# Mutations in a minibinder against DprA

The target is DNA processing protein DprA from Streptococcus pneumoniae.

Target sequence: MKITNYEIYKLKKSGLTNQQILKVLEYGENVDQELLLGDIADISGCRNPAVFMERYFQIDDAHLSKEFQKFPSFSILDDCYPWDLSEIYDAPVLLFYKGNLDLLKFPKVAVVGSRACSKQGAKSVEKVIQGLENELVIVSGLAKGIDTAAHMAALQNGGKTIAVIGTGLDVFYPKANKRLQDYIGNDHLVLSEYGPGEQPLKFHFPARNRIIAGLCRGVIVAEAKMRSGSLITCERAMEEGRDVFAIPGSILDGLSDGCHHLIQEGAKLVTSGQDVLAEFEF

Starting binder, the first template: MKEEMREVARLLKEGANLTVEVGANSIILRLVRPSGEVRIIEVPAKNAGRFFGVILENHKKSKVEVRILDPSNPSLYVMVRRFERQLARS

Backbone model:
């Protein structure tokens, strides 16, 4: 069979993991022939080939194809797939999108931080983003708090933004950000690893965060606590050789302790957009 | 690595020609300036994609040649084929 974006989606629905599908895609690029379903099962290394093949045969292609076509998508094989993203651990093999895919071609910086941010944290993010002078596309996750502040700052400054979400593109989470998601999807770009109708599950959000950071040469962090998902995201980005730009905060409230930890580990302390732009000179 | 990516971008903007030699575990970037000066950078396979992105953004004044010396790394080979297709369109 030919491994198209639809076929990737069908393999996911048949129970193959992202890594198992990656093995099949890598093998398929090295051979000049169509793969049989049995070959796919073997190459993927799936634990229960018979179960996988049964699920695959039970899929109603007419129904699944209609679902797949609800939103456009691109795969790790497509030329539009960002080079920075292709190198991360567990790189997404398929992404659905709404909006302008050409935004992926511009230099990008991620913004991460607490969902329960202070007013000062939100204003600090706004100040840094304003100082970027719209030179960088702002990438964040549409979560409450710092994510929302980052998207709003980019939009209010007349810049560009990309949202990466942990749900199907037709599912709005948090509900308070429905209007913001719709706006970004119409005039900017929303990306999701999740198919139509997929609901927000807790493990979706750490997985989504890898994509936010992986799209970008650098990550701005504000108000990350110790042992937070934002701290983990930044530590991973530093290990990958990406820049981490930490906005400092008060030592009294603990809200920025993770940011301070990152600075102590080599992240750049930033107080302005110019501090960030200095590291993007190519 | 960041400093090496900046160096590659600068050399390509200045018109250096590039040969990308693809091995099993790395690529070798051989940049030859108009003066004849040679700069050689070895990039681990896991980082090659970022360099391919930098090259595609900056090669307008340059000739880029790809030489596949060892095609045995499937992940690297997929990225190299993507890179070659995008070079051909530019």
């Amino acid at each position: 069979m030919k491994i198209t974006n639809y076929e990737i989606y069908k393999l996911k629905k048949s129970g193959l993991t992202n890594q198992q599908i990656l093995k099949v895609l890598e093998y398929g690029e090295n051979v000049d022939q169509e793969l049989l379903l049995g070959d796919i099962a073997d190459i993927s290394g799936c634990r229960n080939p018979a179960v996988f093949m049964e699920r695959y045969f039970q899929i109603d292609d007419a129904h699944l194809s209609k679902e797949f076509q609800k939103f456009p998508s691109f795969s790790i094989l497509d030329d539009c797939y960002p080079w920075d993203l292709s190198e991360i651990y567990d790189a997404p093999v398929l992404l659905f999108y709404k909006g302008n895919l050409d935004l992926l071609k511009f230099p990008k910086v991620a913004v991460v931080g607490s969902r329960a941010c202070s007013k000062q944290g939100a204003k600090s993010v706004e100040k840094v983003i304003q100082g970027l002078e719209n030179e960088l596309v702002i990438v964040s996750g549409l979560a409450k708090g710092i994510d929302t502040a980052a998207h709003m700052a980019a939009l209010q400054n007349g810049g560009k933004t990309i949202a990466v979400i942990g749900t199907g593109l037709d599912v709005f989470y948090p509900k308070a950000n429905k209007r913001l998601q719709d706006y970004i999807g119409n005039d900017h770009l929303v990306l999701s690893e999740y198919g139509p109708g997929e609901q927000p599950l807790k493990f979706h959000f750490p997985a989504r965060n890898r994509i936010i950071a992986g799209l970008c040469r650098g990550v701005i962090v504000a108000e990350a606590k110790m042992r937070s998902g934002s701290l983990i995201t930044c530590e991973r980005a530093m290990e990958e050789g990406r820049d981490v730009f930490a906005i400092p905060g008060s030592i009294l409230d603990g809200l920025s302790d993770g940011c301070h930890h990152l600075i102590q580990e080599g992240a750049k302390l930033v107080t302005s957009g110019q501090d960030v732009l200095a590291e993007f000179e190519f | 690595m960041k400093e090496e990516m900046r160096e590659v971008a600068r050399l390509l903007k200045e018109g250096a020609n590039l040969t990308v030699e693809v091995g099993a575990n790395s690529i070798i970037l051989r940049l030859v300036r108009p003066s004849g000066e040679v700069r050689i950078i070895e990039v681990p396979a896991k980082n090659a994609g970022r360099f391919f992105g930098v090259i595609l953004e900056n090669h307008k004044k340059s000739k880029v040649e790809v030489r596949i010396l060892d095609p045995s790394n499937p992940s690297l080979y997929v990225m190299v084929r993507r890179f070659e297709r995008q070079l051909a369109r530019s």

Every structure and binding outcome described here comes from computational prediction, not from measurement.

## Arg50Gln

The first step puts glutamine in place of Arg50 in binder helix 2. The arginine forms salt bridges with target Asp84 and Glu87, hydrogen-bonds to Glu87 through its own backbone, and bonds to the backbone of target Glu240. It also lies near the target's like-charged Arg242.

Logged Arg50Gln. Predicted affinity for the target: worsened. The variant cannot be placed reliably, so its contacts are unknown. Losing a positive charge beside two acidic residues is a likely cost, and Arg50 stays.

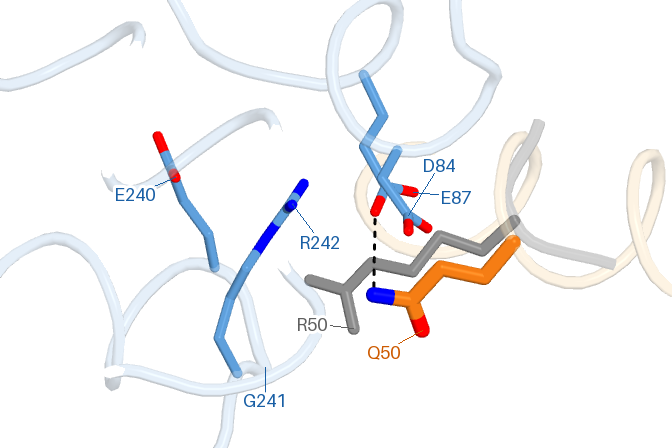
Arg50Gln near target Asp84, Glu87, Glu240 and Arg242, with the old side chain in gray, the new one in orange and target residues in blue. These views use one predicted model apiece and draw its polar contacts as dashes; the discussion ignores those that don't recur across predictions.

## Met79Glu

Met79, in binder helix 3, rests against target Trp83 and here becomes glutamate.

Here is the call for Met79Glu: predicted binding is sharply down. No dependable complex emerges. A carboxylate probably suits this aromatic surface poorly, especially with the target's acidic Glu87 nearby. The template keeps methionine.

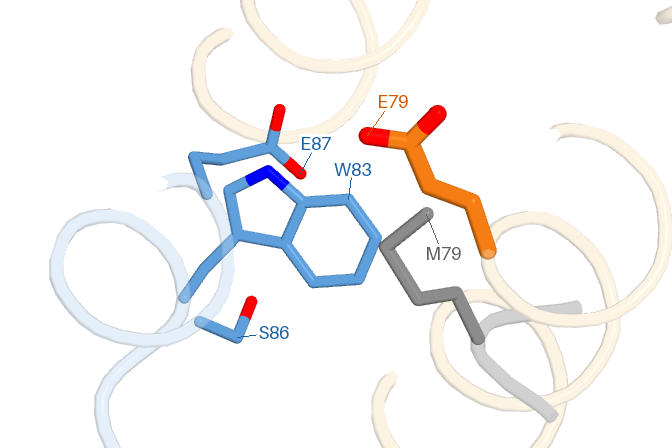
Met79Glu with target Trp83, Ser86 and Glu87.

## Gly49Trp

This mutation adds a tryptophan side chain at Gly49 in binder helix 2, whose backbone hydrogen-bonds to target Glu87.

With Gly49Trp, the binder is predicted to hold the target less firmly. Trp49 lies against target Asp84, Glu87 and Arg242 and hydrogen-bonds with Trp83 and the Glu240 backbone. However, its backbone bond to Glu87 is gone, as is the salt bridge from binder Arg50 to target Asp84. The ring may disturb a close fit that its new contacts cannot replace, and it is not kept.

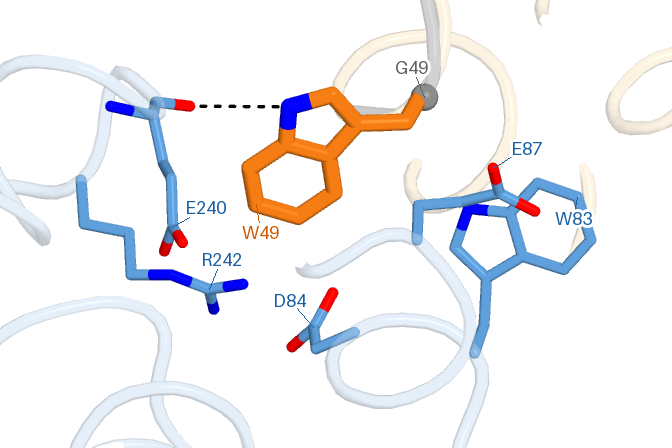
Gly49Trp, with the old binder laid onto the new pose, among target Trp83, Asp84, Glu87, Glu240 and Arg242.

## Lys46Glu

Lys46, in a binder loop, only grazes target Glu87. Glutamate reverses its charge.

Annotation for Lys46Glu: predicted to be affinity-reducing. Glu46 makes the same marginal contact, while binder Arg82 gains a hydrogen bond to the backbone of target Asp79. These contacts do not explain the decline, though longer-range repulsion from the acidic surface might. Lysine stays.

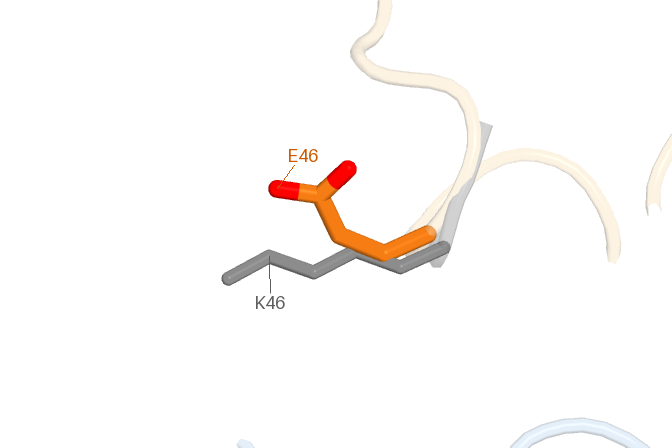
Lys46Glu, with no target residue close enough to draw.

## Arg82Thr

Threonine replaces Arg82 in binder helix 3. The arginine lies against target Tyr81 and Trp83 and hydrogen-bonds to the Tyr81 backbone.

Logged Arg82Thr. Computed affinity for the target: greatly worsened. The variant's position on the target is uncertain. A short, branched side chain probably cannot both cover the aromatic residues and reach the backbone, so the template is unchanged.

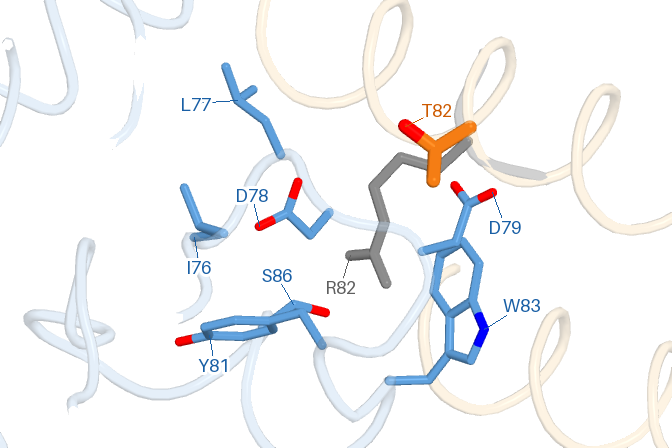
Arg82Thr, with the variant laid onto the earlier pose, near target Leu77, Asp79, Tyr81 and Trp83.

## Arg50Asp

This step tries aspartate at binder Arg50, the salt-bridge partner of target Asp84 and Glu87.

The call for Arg50Asp: modelled binding is far down. There is no trustworthy arrangement to inspect. The loss exceeds that with neutral glutamine, which suggests that repulsion now adds to the missing attraction. Arg50 remains.

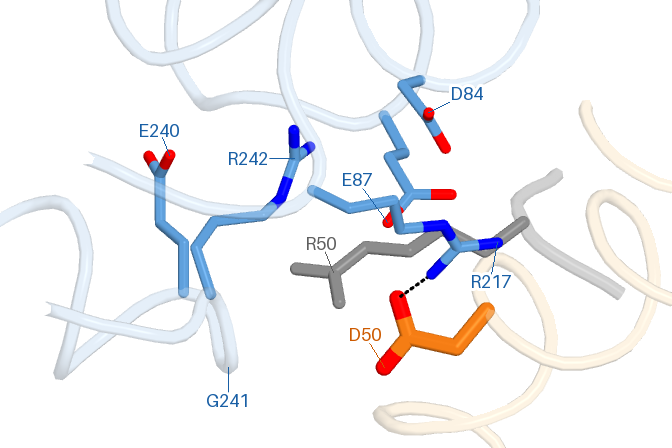
Arg50Asp with target Asp84, Glu87, Arg217, Glu240 and Arg242.

## Arg85His

Arg85, in binder helix 3, forms a salt bridge with target Asp79 and is changed to histidine.

With Arg85His, the binder is expected to hold the target much less firmly. Its new contacts cannot be assigned with confidence. Histidine is shorter and mostly uncharged at neutral pH, so it probably cannot sustain the salt bridge. The mutation is dropped.

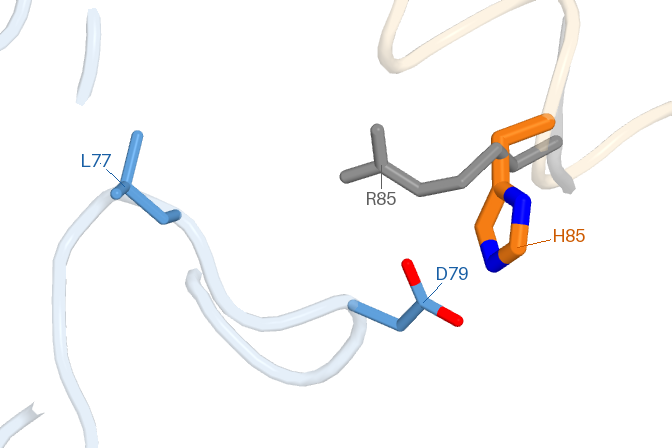
Arg85His beside target Leu77 and Asp79.

## Val78Ile

Val78, in binder helix 3, sits against target Glu29. Isoleucine keeps its branching and adds one carbon.

Annotation for Val78Ile: predicted to be strongly affinity-enhancing. Ile78 nestles against target Leu25, plausibly a better partner for a hydrocarbon side chain than glutamate.

Elsewhere, binder Met5 and Arg6 gain packing against target Arg217 and Glu281, respectively, and binder Lys46 bonds to the backbone of target Glu239. Binder Arg50 loses its bridge to target Asp84, and binder Gln86 its bond to the backbone of target Asp79. Some of the gain may therefore reflect a wider resettling. This variant becomes the template.

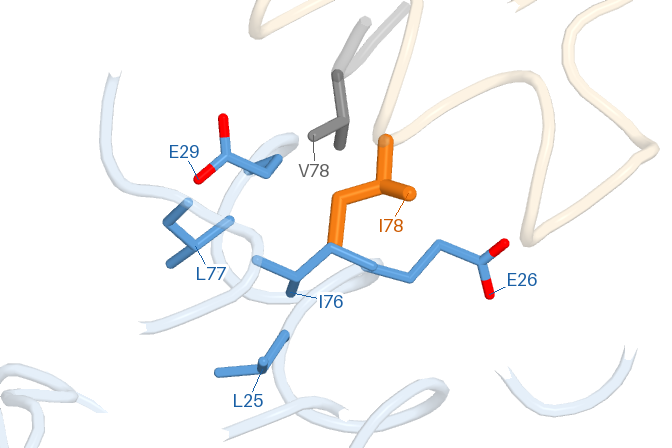
Val78Ile with target Leu25, Glu26, Glu29, Ile76 and Leu77.

## Arg85Gly

In the new template, binder Arg85 forms its salt bridge with target Glu29. Glycine removes the side chain altogether.

Logged Arg85Gly. Predicted affinity for the target: much worsened. No binding mode is well supported. As with histidine, the missing long, positive side chain is a likely cause, and glycine may also loosen helix 3. Arg85 is retained.

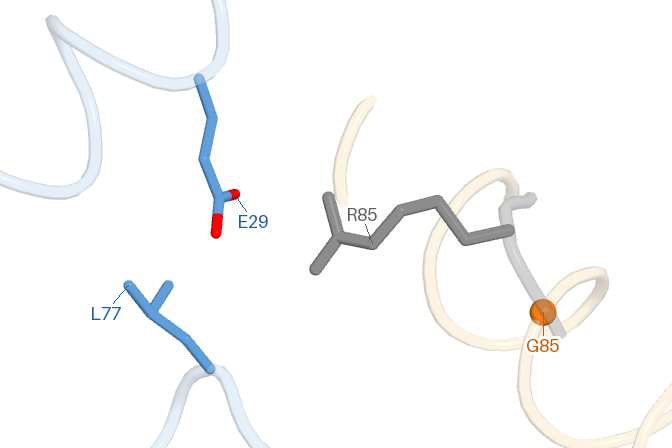
Arg85Gly beside target Glu29 and Leu77.

## Gly49Glu

Binder Gly49, still bonded through its backbone to target Glu87, now becomes glutamate.

Here is the call for Gly49Glu: computed binding is steeply down. The complex is too uncertain to interpret. Glutamate probably crowds a close approach while bringing negative charge toward target Asp84 and Glu87. Glycine stays.

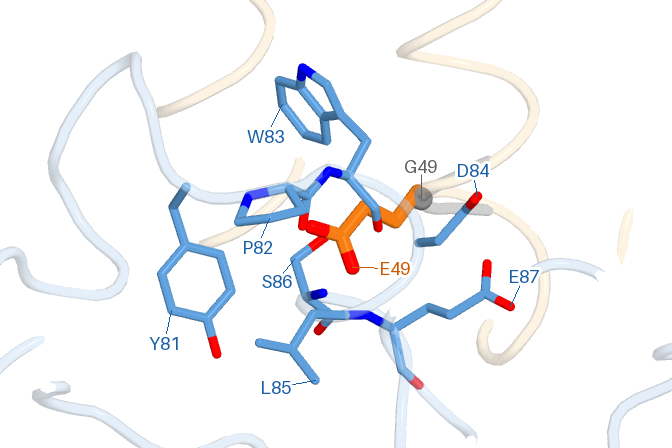
Gly49Glu, with the variant laid onto the earlier pose, near target Trp83, Asp84, Ser86 and Glu87.

## Gly49Ser

This step places serine, a small neutral residue, at binder Gly49, the site of the same backbone bond to target Glu87.

With Gly49Ser, the modelled binder holds the target less firmly. Ser49 touches target Trp83 but loses the bond to Glu87. Binder Arg6 and Arg50 gain salt bridges to target Glu279 and Asp84, while binder Lys46 and Asn47 lose their bonds to the target backbone at Glu239 and Glu240. Even a small side chain appears to shift the fit, and the template keeps glycine.

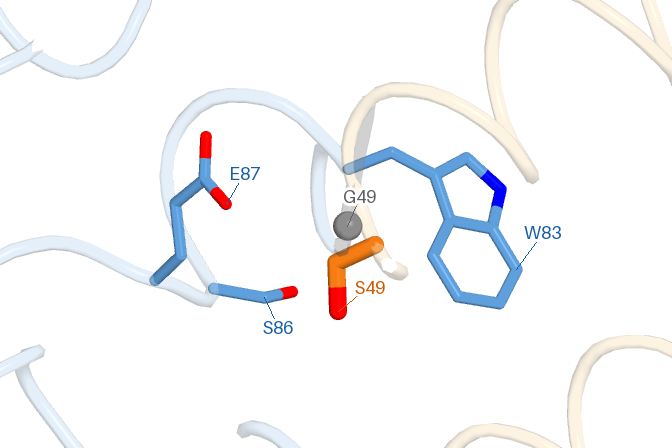
Gly49Ser with target Trp83, Ser86 and Glu87.

## Glu84Gln

The binder's Glu84, in helix 3, has no consistent contact with the target. Glutamine preserves its size and removes its charge.

Annotation for Glu84Gln: affinity-enhancing in the prediction. Gln84 likewise finds no lasting partner, and binder Met5 and Arg6 lose their packing against target Arg217 and Glu281. The contacts do not account for the gain, though a less negative binder may suit this acidic site. The mutation joins Val78Ile in the template.

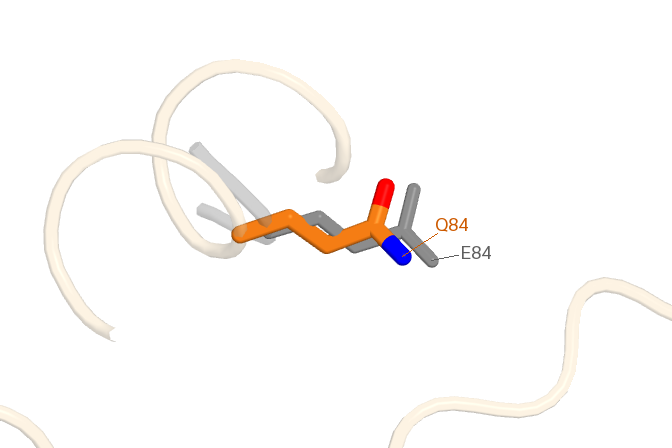
Glu84Gln, with no target residue near enough to show.

## Arg50Lys

Lysine replaces binder Arg50, which now holds target Glu87 by a salt bridge and a backbone hydrogen bond. The arginine also bonds to the target backbone at Glu240 and Gly241.

Logged Arg50Lys. Expected affinity for the target: worsened. Lys50 keeps the links to Glu87 and Glu240 but not to Gly241. Charge alone seems insufficient, perhaps because arginine's broad guanidinium group can span more hydrogen-bond acceptors. Arg50 stays.

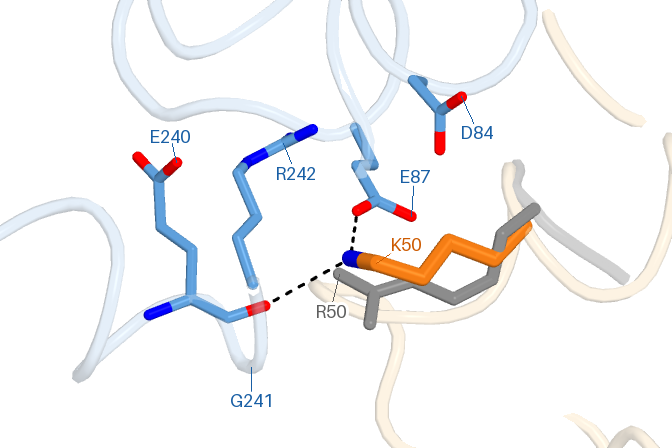
Arg50Lys with target Asp84, Glu87, Glu240, Gly241 and Arg242.

## Arg81Thr

Arg81, in binder helix 3, only brushes target Glu29 and is changed to threonine.

The call for Arg81Thr: predicted binding is down by a wide margin. Thr81 is just as peripheral, but binder Arg85 switches its salt bridge from target Glu29 to Asp79. The direct contacts explain little. That switch, the lost positive charge or threonine's weaker preference for helices could each contribute. The mutation is not carried forward.

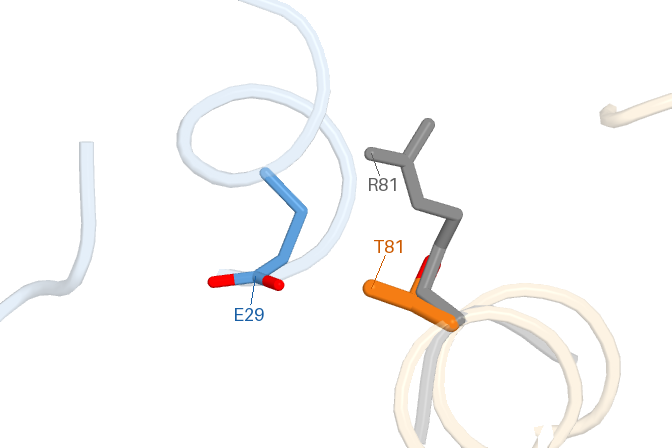
Arg81Thr beside target Glu29.

## Arg50Trp

This step puts tryptophan at binder Arg50, which links target Glu87 with the backbone of Glu240 and Gly241.

With Arg50Trp, the binder is predicted to hold the target far less firmly. Trp50 hydrogen-bonds to target Asp84, leans on Asp84, Arg217 and Gly241, and keeps its backbone bond to Glu87. The salt bridge and the bonds to Glu240 and Gly241 disappear, and added packing apparently cannot replace them. The template stands.

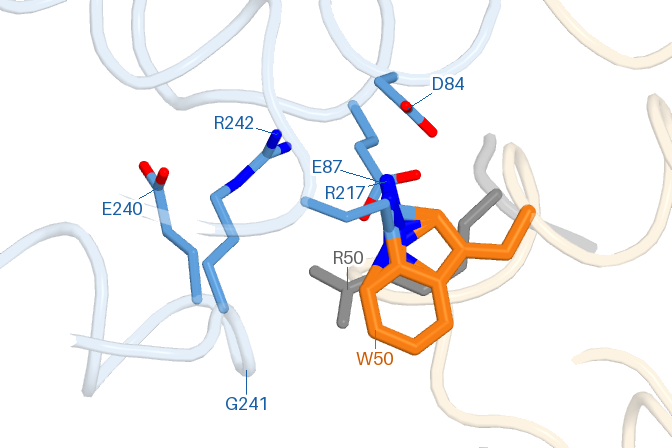
Arg50Trp with target Asp84, Glu87, Arg217, Glu240 and Gly241.

## Val78Ile with Glu84Gln

The best design carries Val78Ile and Glu84Gln. It is predicted to bind far better than the starting binder, and its interface is modelled with confidence.

Final sequence: MKEEMREVARLLKEGANLTVEVGANSIILRLVRPSGEVRIIEVPAKNAGRFFGVILENHKKSKVEVRILDPSNPSLYIMVRRFQRQLARS

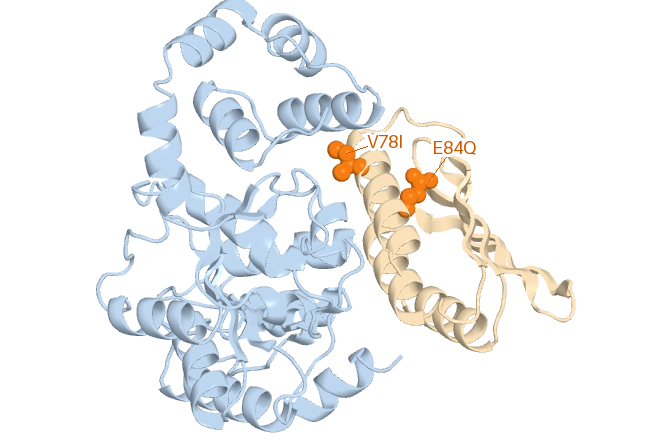
The final complex, with the target in pale blue, the binder in pale orange and the Val78Ile and Glu84Gln side chains as orange spheres.

The predictions favor nonpolar packing at two patches of DprA. Binder Ile78 meets target Leu22, Leu25, Glu26 and Leu77, where isoleucine fares much better than valine. Binder Phe52, Leu56, Met79 and Phe83 gather around target Trp83, although only Met79 in this group is tested by mutation.

Around these patches, the predictions favor arginine. At binder position 50 it joins target Glu87 to the backbone of Glu240 and Gly241, at 82 it combines aromatic packing with bonds to the target backbone, and at 85 it reaches an acidic partner. Binder Lys46, Arg81 and Gln84 are also preferred over the alternatives tried despite little direct contact, possibly because of their effect on overall charge.

The predictions disfavor new acidic residues facing this site, shorter replacements for the arginines, and every side chain tried at binder Gly49. They also disfavor tryptophan at binder positions 49 and 50, where extra packing comes at the expense of existing polar bonds.